Redesigning a Nanobody Interface on Interleukin-36 Gamma, One Mutant at a Time

The target is interleukin-36 gamma from a placental mammal, a cytokine of the interleukin-1 family; the chain used here may be only one domain of it. The binder is a nanobody, a single antibody domain of 112 residues. Every structure and every binding outcome below is computed, and none has been measured in the laboratory. Both chains are numbered sequentially from their first residue, so the nanobody numbers do not follow an antibody scheme.

Target sequence: MLHFRANPDHSKTLQAAHPEVGIISDLNQQVWALQNETLVAVPQSGNAVPVKVAVFPCQHREALEQGKGDPIYMGIDRQEICLSCEDAGKPTLQLKKQNLRDLYDNREPVKSFLFYHSRPGGTSTFESAAFPGWFIASSQKSEPLCLTSELGTTYNTAFNFEIKT

Starting nanobody sequence: EVQLVESGGGLVQAGGSLRLSCVASGIGARIYGAAWYRQPPGNERDWVATIFRGLTSYADSVKGRFTVSRDNAKNTLYLQMNSLEPEDTATYYCWDIERDIWGQGTLVTVSS

Computed backbone of the complex, before any changes:
Amino acid sequence: MLHFRANPDHSKTLQAAHPEVGIISDLNQQVWALQNETLVAVPQSGNAVPVKVAVFPCQHREALEQGKGDPIYMGIDRQEICLSCEDAGKPTLQLKKQNLRDLYDNREPVKSFLFYHSRPGGTSTFESAAFPGWFIASSQKSEPLCLTSELGTTYNTAFNFEIKT
Amino acid sequence: EVQLVESGGGLVQAGGSLRLSCVASGIGARIYGAAWYRQPPGNERDWVATIFRGLTSYADSVKGRFTVSRDNAKNTLYLQMNSLEPEDTATYYCWDIERDIWGQGTLVTVSS
Repeated sequence: MLHFRANPDHSKTLQAAHPEVGIISDLNQQVWALQNETLVAVPQSGNAVPVKVAVFPCQHREALEQGKGDPIYMGIDRQEICLSCEDAGKPTLQLKKQNLRDLYDNREPVKSFLFYHSRPGGTSTFESAAFPGWFIASSQKSEPLCLTSELGTTYNTAFNFEIKT
Repeated sequence: EVQLVESGGGLVQAGGSLRLSCVASGIGARIYGAAWYRQPPGNERDWVATIFRGLTSYADSVKGRFTVSRDNAKNTLYLQMNSLEPEDTATYYCWDIERDIWGQGTLVTVSS
């Protein structure tokens, strides 16, 4: 479960909420990393450097589909780069210039950047809110992360998120 | 192993300009997504600018005055700093996002 720390008394102690930051791996011992400015899943062995992913909740669950996982935004830690789902002939996972806190502070959900985070059986899945039924996925061949609608095939949609402090 | 080396710092009068360089060296060295940070004397390291896939972003305090760029043929990241103010005095560091490595920094001093 991702832990979100927000200041519970904004009127008295003005500390901004901050994202949960960690590394993400699949069940095939691949970690999320940046290689040539592309988000990939690669074996953790050797000199792979896991990318730190920052996560904020969407504050407007009431405006979103009910019965889904926790709505979140995901970005590259300390950078204005976020994961987005766009139609590029099909639902496609992209990295886009976007400030993660601006998404958190937005009065409305920004569905192209939004994922439903669920933890069935203790591992995480990330479903695109813009493209229902499409999940973040890795393959077993050190390839770019993608979106897939086909569960239980060659693509893996189950991940572990290890919070790093 | 890849190392980052910043250069181009120095003493400059307010209103002046400097261009900082960050060169990646080592086998297989290339700069892809990268950022500039600065650490004012006695303070924490602050984000300045990022370049990722040719897209640039800047801290509010430097927008319109600083420009980050990259020359892939030279494995070099640049920070062009114009209209410098005394508040820009800091040690400037480049950071390679993919490798999570930092250079050793270059000092910029802006005198009034």

The site on the target combines strands and loops. Leu34, Ile76, Ile81 and Leu95 supply nonpolar surface. Around them lie polar and charged residues: Gln35, Asn36, Glu37, Thr38, Gln79, Glu80, Lys96 and Lys97, with Val49 and Arg78 nearby. In the starting model, the binder's Phe52 sits on the nonpolar patch, while its Arg53 and Arg70 both engage the target's Glu37, Arg70 through a salt bridge. The binder's Glu98 reaches the backbone of the target's Asn36 and Glu37. Each mutant below is compared with the reference, meaning the best design found up to that point.

1. The first mutation is Ile97Met, in CDR3 of the starting design. Ile97 packs against the target's Gln79 and nothing else. What Ile97Met does to binding is strengthen it, according to the prediction, by a clear margin. Met97 keeps Gln79 and adds Leu34 and Ile81, and the binder's Tyr37 gains a hydrogen bond to Gln79. The likely reason is that methionine's longer nonpolar side chain reaches more of the greasy surface. Ile97Met is carried forward into the reference.

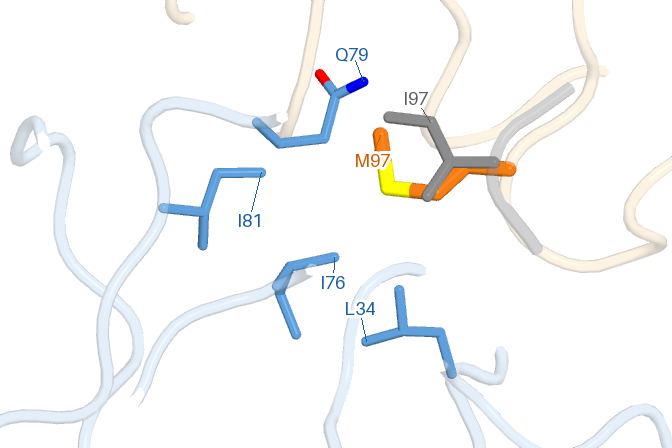
Close-up of Ile97Met, with the old side chain in gray, the new one in orange and the target's Leu34, Ile76, Gln79 and Ile81 in blue. In every panel, a dashed line is a polar contact in that particular model; the text follows the consensus of the predictions, so the two can differ.

2. The next mutation is Thr50Gln, in CDR2. Thr50 makes a hydrogen bond to the target's Gln79. Introduce Thr50Gln and what you get is a steep predicted decline in binding. The model finds no placement of this mutant that can be trusted, so no new contacts can be read from it. Glutamine is polar like threonine but considerably larger, and its extra bulk may be hard to fit here. The reference is unchanged.

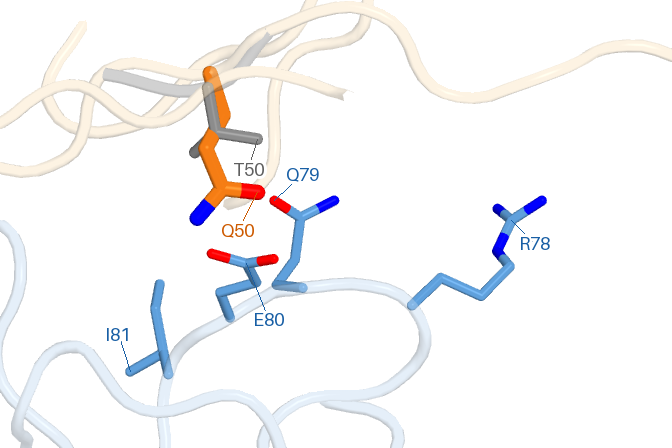
Thr50Gln laid onto the pose of the earlier design, beside the target's Arg78, Gln79, Glu80 and Ile81.

3. This mutant combines Thr50Ala + Ser57Asn + Arg99Phe. Thr50 bonds to the target's Gln79, Ser57 packs against Glu80, and Arg99, in CDR3, only grazes Val49. The Thr50Ala + Ser57Asn + Arg99Phe substitution sharply reduces predicted affinity for the target. Again the modelled complex is too uncertain to yield contacts. Alanine cannot make threonine's side-chain hydrogen bond, which may contribute, but three changes arrive together and their effects cannot be separated. The reference stands.

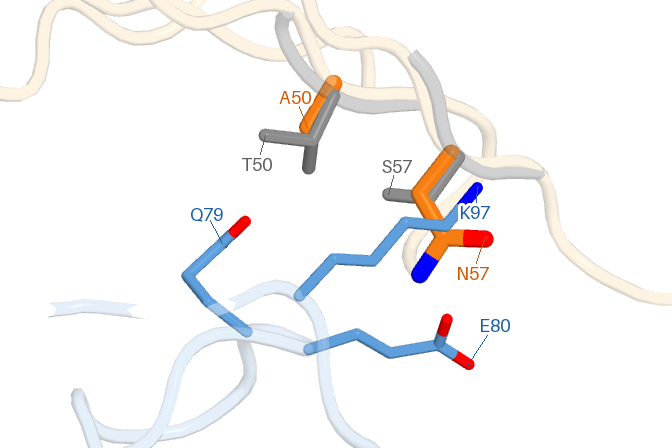
Thr50Ala and Ser57Asn laid onto the pose of the earlier design, beside the target's Gln79, Glu80 and Lys97.

4. Three CDR2 mutations come together here: Ile51Phe + Phe52Trp + Thr56Tyr. Ile51 lies at the edge of the target's Glu37; Phe52 covers Leu34, Glu37, Ile81 and Leu95; and the backbone of Thr56 hydrogen-bonds to Lys97. Our calculations indicate that Ile51Phe + Phe52Trp + Thr56Tyr strongly disfavors complex formation with the target. The binder moves to a different pose, where Trp52 packs on the target's Pro57, Arg61 and Asp70, Tyr56 pairs backbone to backbone with Gln15, and Phe51 has no lasting contact. The added aromatic bulk may no longer fit the original site, though the model cannot say which residue is responsible. The reference is kept.

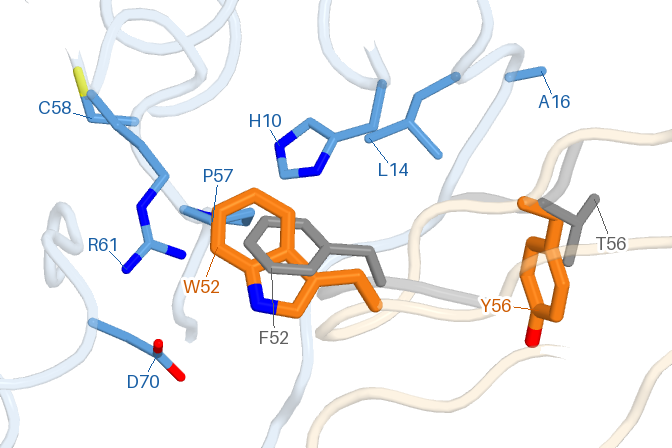
Phe52Trp and Thr56Tyr in the new pose, with the old binder laid onto it, near the target's His10, Leu14, Ala16, Pro57, Cys58, Arg61 and Asp70.

5. Phe52Tyr tests the same central position alone. Phe52 packs on the target's Leu34, Glu37, Ile81 and Leu95. What Phe52Tyr does to binding is weaken it, and the predicted loss is large. Yet Tyr52 keeps all four contacts and its side chain adds hydrogen bonds to the backbone of Glu37 and Thr38. Glu98 also packs on Asn36, while the backbone of Gly33 loses its hydrogen bond to Glu37. These contacts do not account for so large a drop. The reference keeps Phe52.

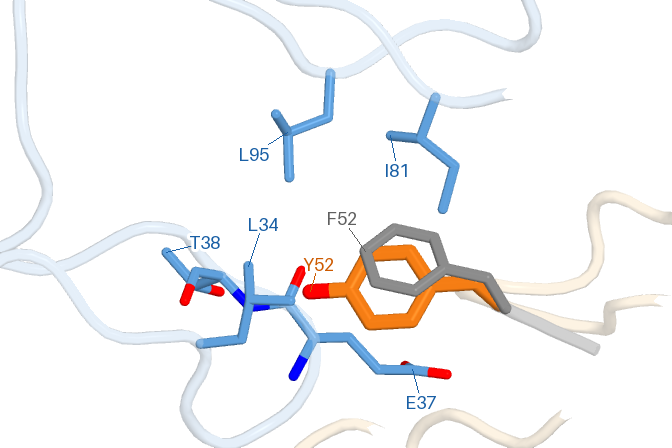
Close-up of Phe52Tyr with the target's Leu34, Glu37, Thr38, Ile81 and Leu95.

6. Phe52Arg places a charged side chain at that same position, where Phe52 covers the target's Leu34, Glu37, Ile81 and Leu95. Introduce Phe52Arg and what you get is a severe decline in predicted binding. No reliable pose emerges. A plausible reason is that a positive charge is poorly suited to a patch built largely from leucine and isoleucine, even with Glu37 at its edge. The reference does not change.

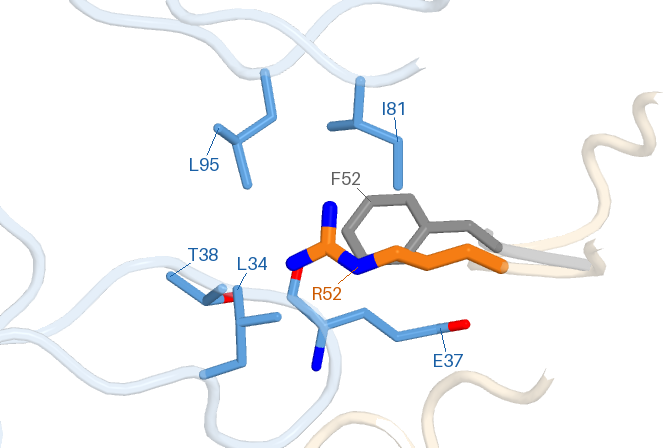
Phe52Arg laid onto the pose of the earlier design, beside the target's Leu34, Glu37, Thr38, Ile81 and Leu95.

7. Glu98Asp, in CDR3, keeps the negative charge but shortens the side chain. Glu98 packs on the target's Leu34 and Gln35, and its side chain hydrogen-bonds to the backbone of Asn36 and Glu37. The Glu98Asp substitution greatly reduces predicted affinity for the target. Asp98 still packs on Gln35 and still bonds to the backbone of Asn36, but it loses Leu34 and the bond to Glu37. The shorter side chain probably cannot span the whole set of contacts. Glu98 remains in the reference.

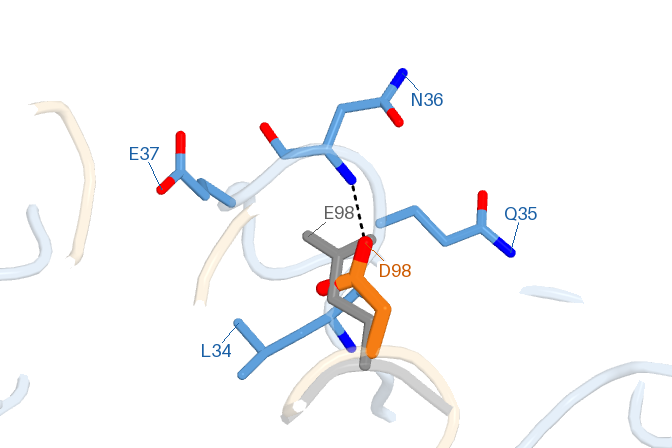
Close-up of Glu98Asp with the target's Leu34, Gln35, Asn36 and Glu37.

8. This mutant joins Tyr32His + Phe52Pro + Thr56Gly. Tyr32, in CDR1, hydrogen-bonds to the target's Asn36 and packs on Asn36 and Glu37; Phe52 covers the nonpolar patch; and Thr56 bonds through its backbone to Lys97. Our calculations indicate that Tyr32His + Phe52Pro + Thr56Gly heavily disfavors complex formation with the target. The predicted arrangement is not dependable enough to assign contacts. Proline is smaller than phenylalanine and may cover the patch less well, but the trio does not reveal each mutation's share. The reference is retained.

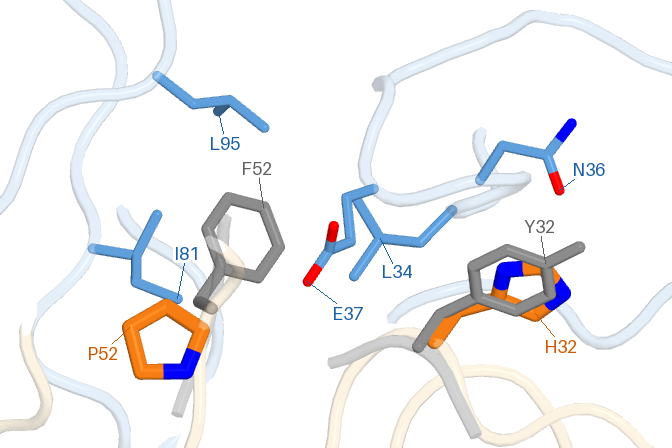
Tyr32His and Phe52Pro laid onto the pose of the earlier design, beside the target's Leu34, Asn36, Glu37, Ile81 and Leu95.

9. Ser57Tyr replaces a small polar residue at the end of CDR2. Ser57 packs on the target's Glu80. What Ser57Tyr does to binding is weaken it, by a plain but not extreme predicted margin. Tyr57 turns to Ile81 and Lys97 instead, and the neighboring Thr56 loses its backbone hydrogen bond to Lys97. The much larger ring may push the loop out of its earlier position. The reference keeps Ser57.

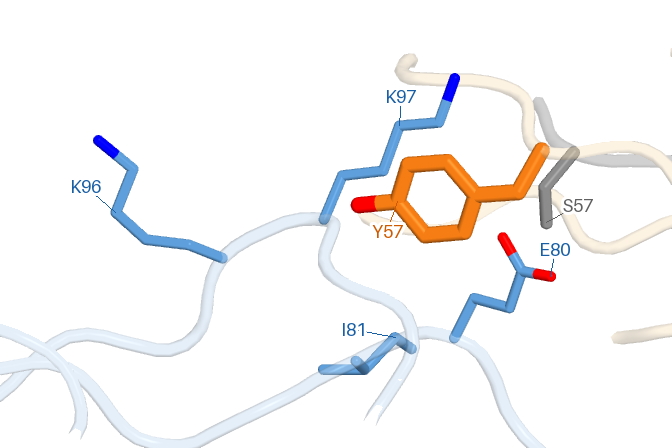
Close-up of Ser57Tyr with the target's Glu80, Ile81, Lys96 and Lys97.

10. The next mutant carries Tyr32Val + Thr50Val + Leu55Phe. Tyr32 bonds to the target's Asn36 and packs on Asn36 and Glu37, Thr50 bonds to Gln79, and Leu55 lies only at the fringe of Lys97. Introduce Tyr32Val + Thr50Val + Leu55Phe and what you get is no real shift in predicted binding. Val32 still packs on Asn36 and Glu37, Val50 has only slight contact with Gln79, and Phe55 packs on Ile81, Lys96 and Lys97. Arg30 gains a hydrogen bond to Asn36, and Ser57 one to Glu80. The gains may offset the lost polar contacts. None of the three mutations is carried forward.

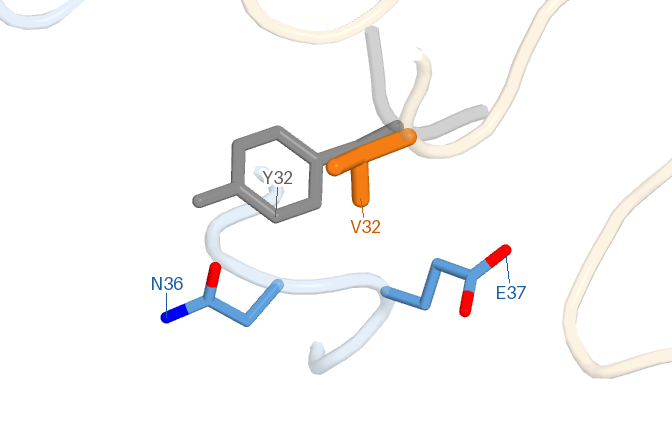
Close-up of Tyr32Val with the target's Asn36 and Glu37.

11. Arg53Ile removes a positive charge from CDR2. Arg53 packs on the target's Glu37 and hydrogen-bonds to it in two ways, through its own backbone and from its side chain to Glu37's backbone. The Arg53Ile substitution markedly reduces predicted affinity for the target. The binder settles elsewhere, with Ile53 packing on Asp70, Ile72 and His117 and bonding through its backbone to His117. Isoleucine offers no charge to complement Glu37, which may be why the original pose is lost. Arg53 stays in the reference.

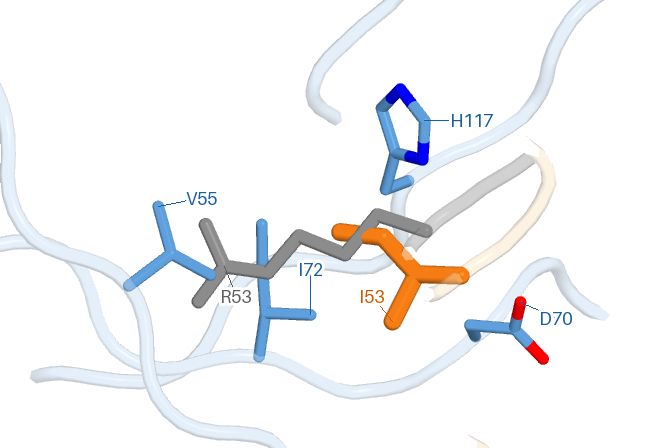
Arg53Ile in the new pose, with the old binder laid onto it, near the target's Val55, Asp70, Ile72 and His117.

12. Arg53Tyr + Leu55Lys + Ser57Gly changes three CDR2 positions. Arg53 engages the target's Glu37 as before, Leu55 skirts Lys97, and Ser57 packs on Glu80. Our calculations indicate that Arg53Tyr + Leu55Lys + Ser57Gly strongly disfavors complex formation with the target. The model cannot place the mutant with any certainty. Lys55 would bring a positive charge toward the target's own Lys96 and Lys97, a possible source of repulsion, but the blame cannot be divided among the three. The reference is unaltered.

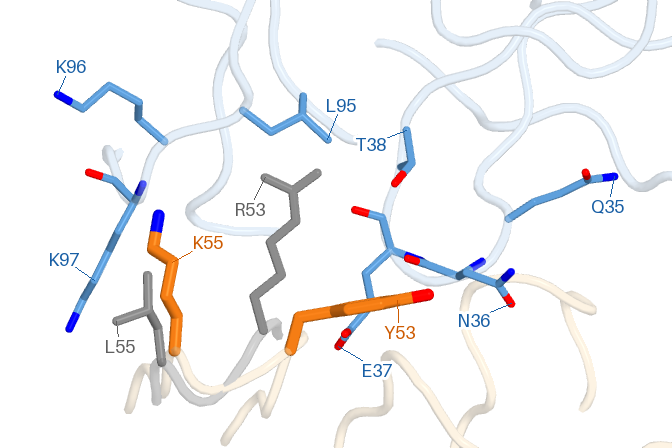
Arg53Tyr and Leu55Lys laid onto the pose of the earlier design, beside the target's Gln35, Asn36, Glu37, Thr38, Leu95, Lys96 and Lys97.

13. Arg53Lys exchanges one positively charged residue for another. Arg53 packs on the target's Glu37, with one hydrogen bond from its backbone and another from its side chain. What Arg53Lys does to binding is strengthen it, by a clear predicted margin. Lys53 keeps the packing and the backbone bond but not the side-chain bond. Retaining a positive charge beside Glu37 probably preserves the interaction; why lysine surpasses arginine is not evident from the contacts. Arg53Lys joins Ile97Met in the reference.

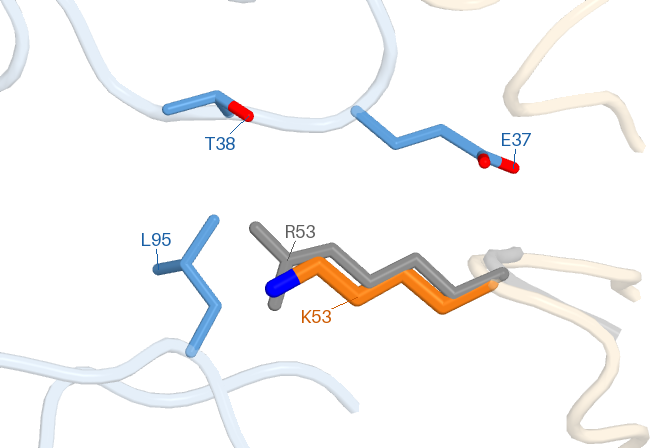
Close-up of Arg53Lys with the target's Glu37, Thr38 and Leu95.

14. Gly33Arg puts a long side chain where CDR1 has none. The backbone of Gly33 hydrogen-bonds to the target's Glu37. Introduce Gly33Arg and what you get is a very large decline in predicted binding. No trustworthy complex forms in the model. Although arginine's charge is opposite to that of Glu37, its size may be too great for so close an approach. Gly33 remains in the reference.

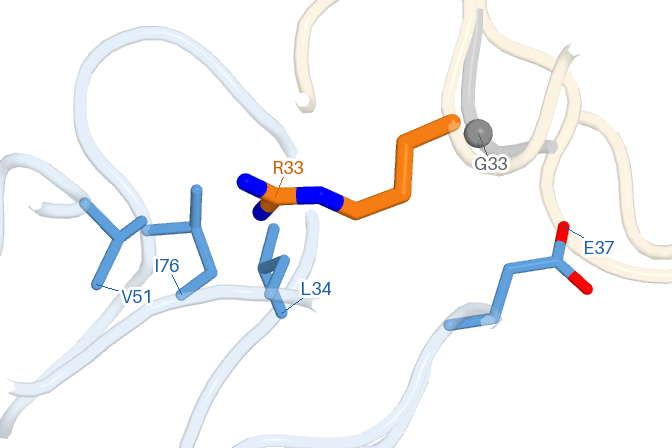
Gly33Arg laid onto the pose of the earlier design, beside the target's Leu34, Glu37, Val51 and Ile76.

15. This mutant combines Tyr32Gly + Phe52Leu + Ser57Thr. Tyr32 bonds to the target's Asn36 and packs on Asn36 and Glu37; Phe52 covers Leu34, Glu37, Ile81 and Leu95; and Ser57 now only brushes Glu80 and Lys97. The Tyr32Gly + Phe52Leu + Ser57Thr substitution greatly enhances predicted affinity for the target. Gly32 barely meets Glu37, and Leu52 keeps all of Phe52's contacts except Leu95. Thr57 packs on Glu80 and Lys97, and its side chain bonds to the backbone of Gln79. Trp47 now packs on and bonds to Gln79, and Leu55 reaches Ile81. Against this, the Gly33 bond to Glu37, Trp95's packing on Gln79 and Met97's on Ile81 disappear. The fuller contact with Gln79 may help, but the gain belongs to the trio as a whole. All three mutations enter the reference.

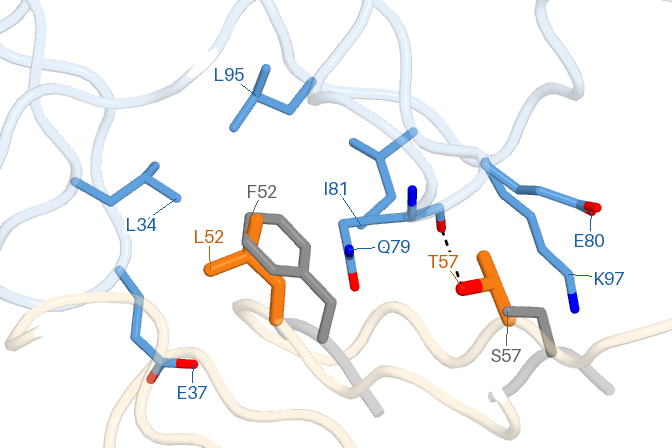
Close-up of Phe52Leu and Ser57Thr with the target's Leu34, Glu37, Gln79, Glu80, Ile81, Leu95 and Lys97.

16. Thr56Ser trims a methyl group from CDR2. The backbone of Thr56 hydrogen-bonds to the target's Lys97. Our calculations indicate that Thr56Ser is roughly neutral toward complex formation with the target. Ser56 makes the same backbone bond. Since that contact does not come from the side chain, so small a change would be expected to matter little. The reference keeps Thr56.

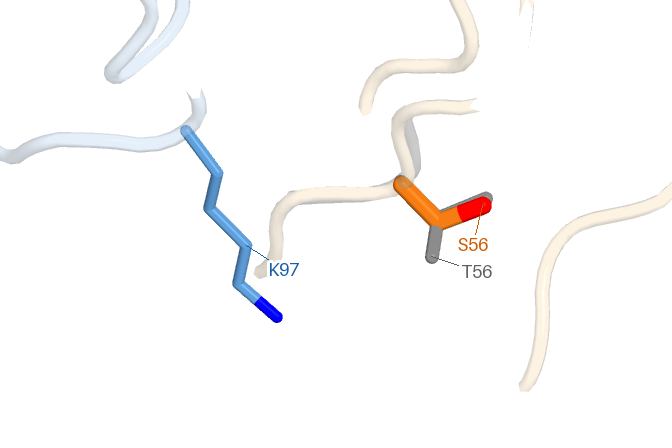
Close-up of Thr56Ser with the target's Lys97.

17. Arg30Tyr lies in CDR1, where Arg30 hydrogen-bonds to the target's Asn36. What Arg30Tyr does to binding is leave it about as it is, by prediction. Tyr30 makes only marginal contact with Asn36, so the lost hydrogen bond seems to contribute little overall. The reference keeps Arg30.

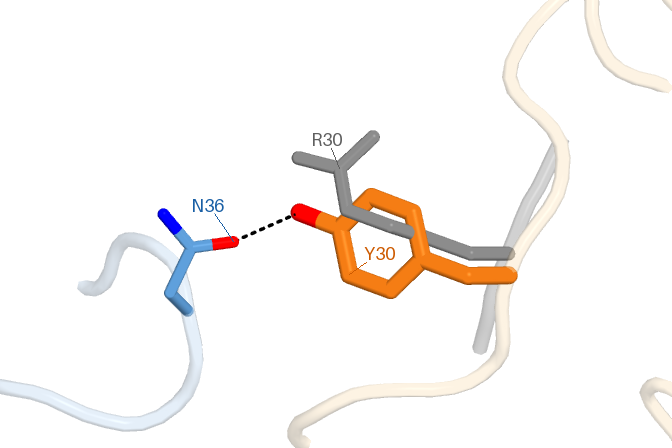
Close-up of Arg30Tyr with the target's Asn36.

The best design overall is therefore the mutant from paragraph 15, which carries Tyr32Gly + Phe52Leu + Arg53Lys + Ser57Thr + Ile97Met relative to the start. It is predicted to bind far better than the starting nanobody, and its modelled interface is a confident one.

Final nanobody sequence: EVQLVESGGGLVQAGGSLRLSCVASGIGARIGGAAWYRQPPGNERDWVATILKGLTTYADSVKGRFTVSRDNAKNTLYLQMNSLEPEDTATYYCWDMERDIWGQGTLVTVSS

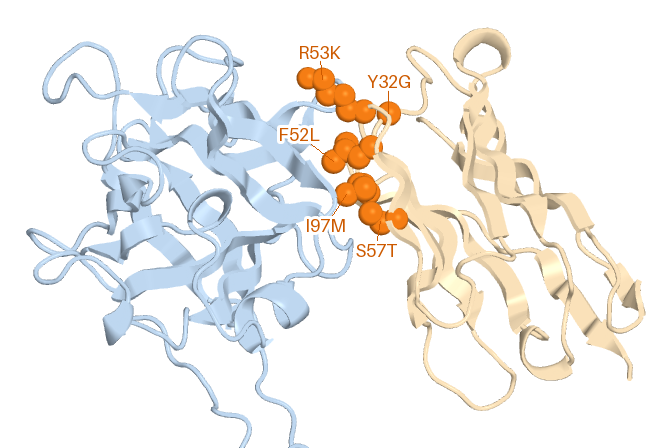
The whole final complex, with the target in pale blue, the binder in pale orange and the side chains that differ from the start as orange spheres.

What does this target want from a binder? The predictions favor a nonpolar side chain at position 52, over the target's Leu34 and Ile81. Phenylalanine serves and leucine appears in the best design, whereas tyrosine and arginine each fail alone. Position 97 favors methionine, which extends the nonpolar contact. At position 53 the predictions favor a positive charge beside Glu37, with lysine ahead of arginine and isoleucine a poor replacement. Position 98 calls for the full length of glutamate; aspartate falls short.

Size matters elsewhere. Position 33 favors glycine over arginine, and position 50 favors threonine over glutamine, although valine is tolerated there within a neutral trio. At position 57 tyrosine is unfavorable, while threonine belongs to the best combination, so its own value remains unproven. Position 32 does not seem to need its tyrosine, since valine and glycine both occur in mutants that hold or gain predicted affinity. Positions 30 and 56 tolerate the single changes tried. The binder's Tyr37, Trp47 and Arg70 also contact Gln79, Glu80 or Glu37 in the final model, but they are never varied, so their importance is untested. Above all, the predictions advise against placing charge on the nonpolar patch, removing it beside Glu37, or forcing bulk into tight positions.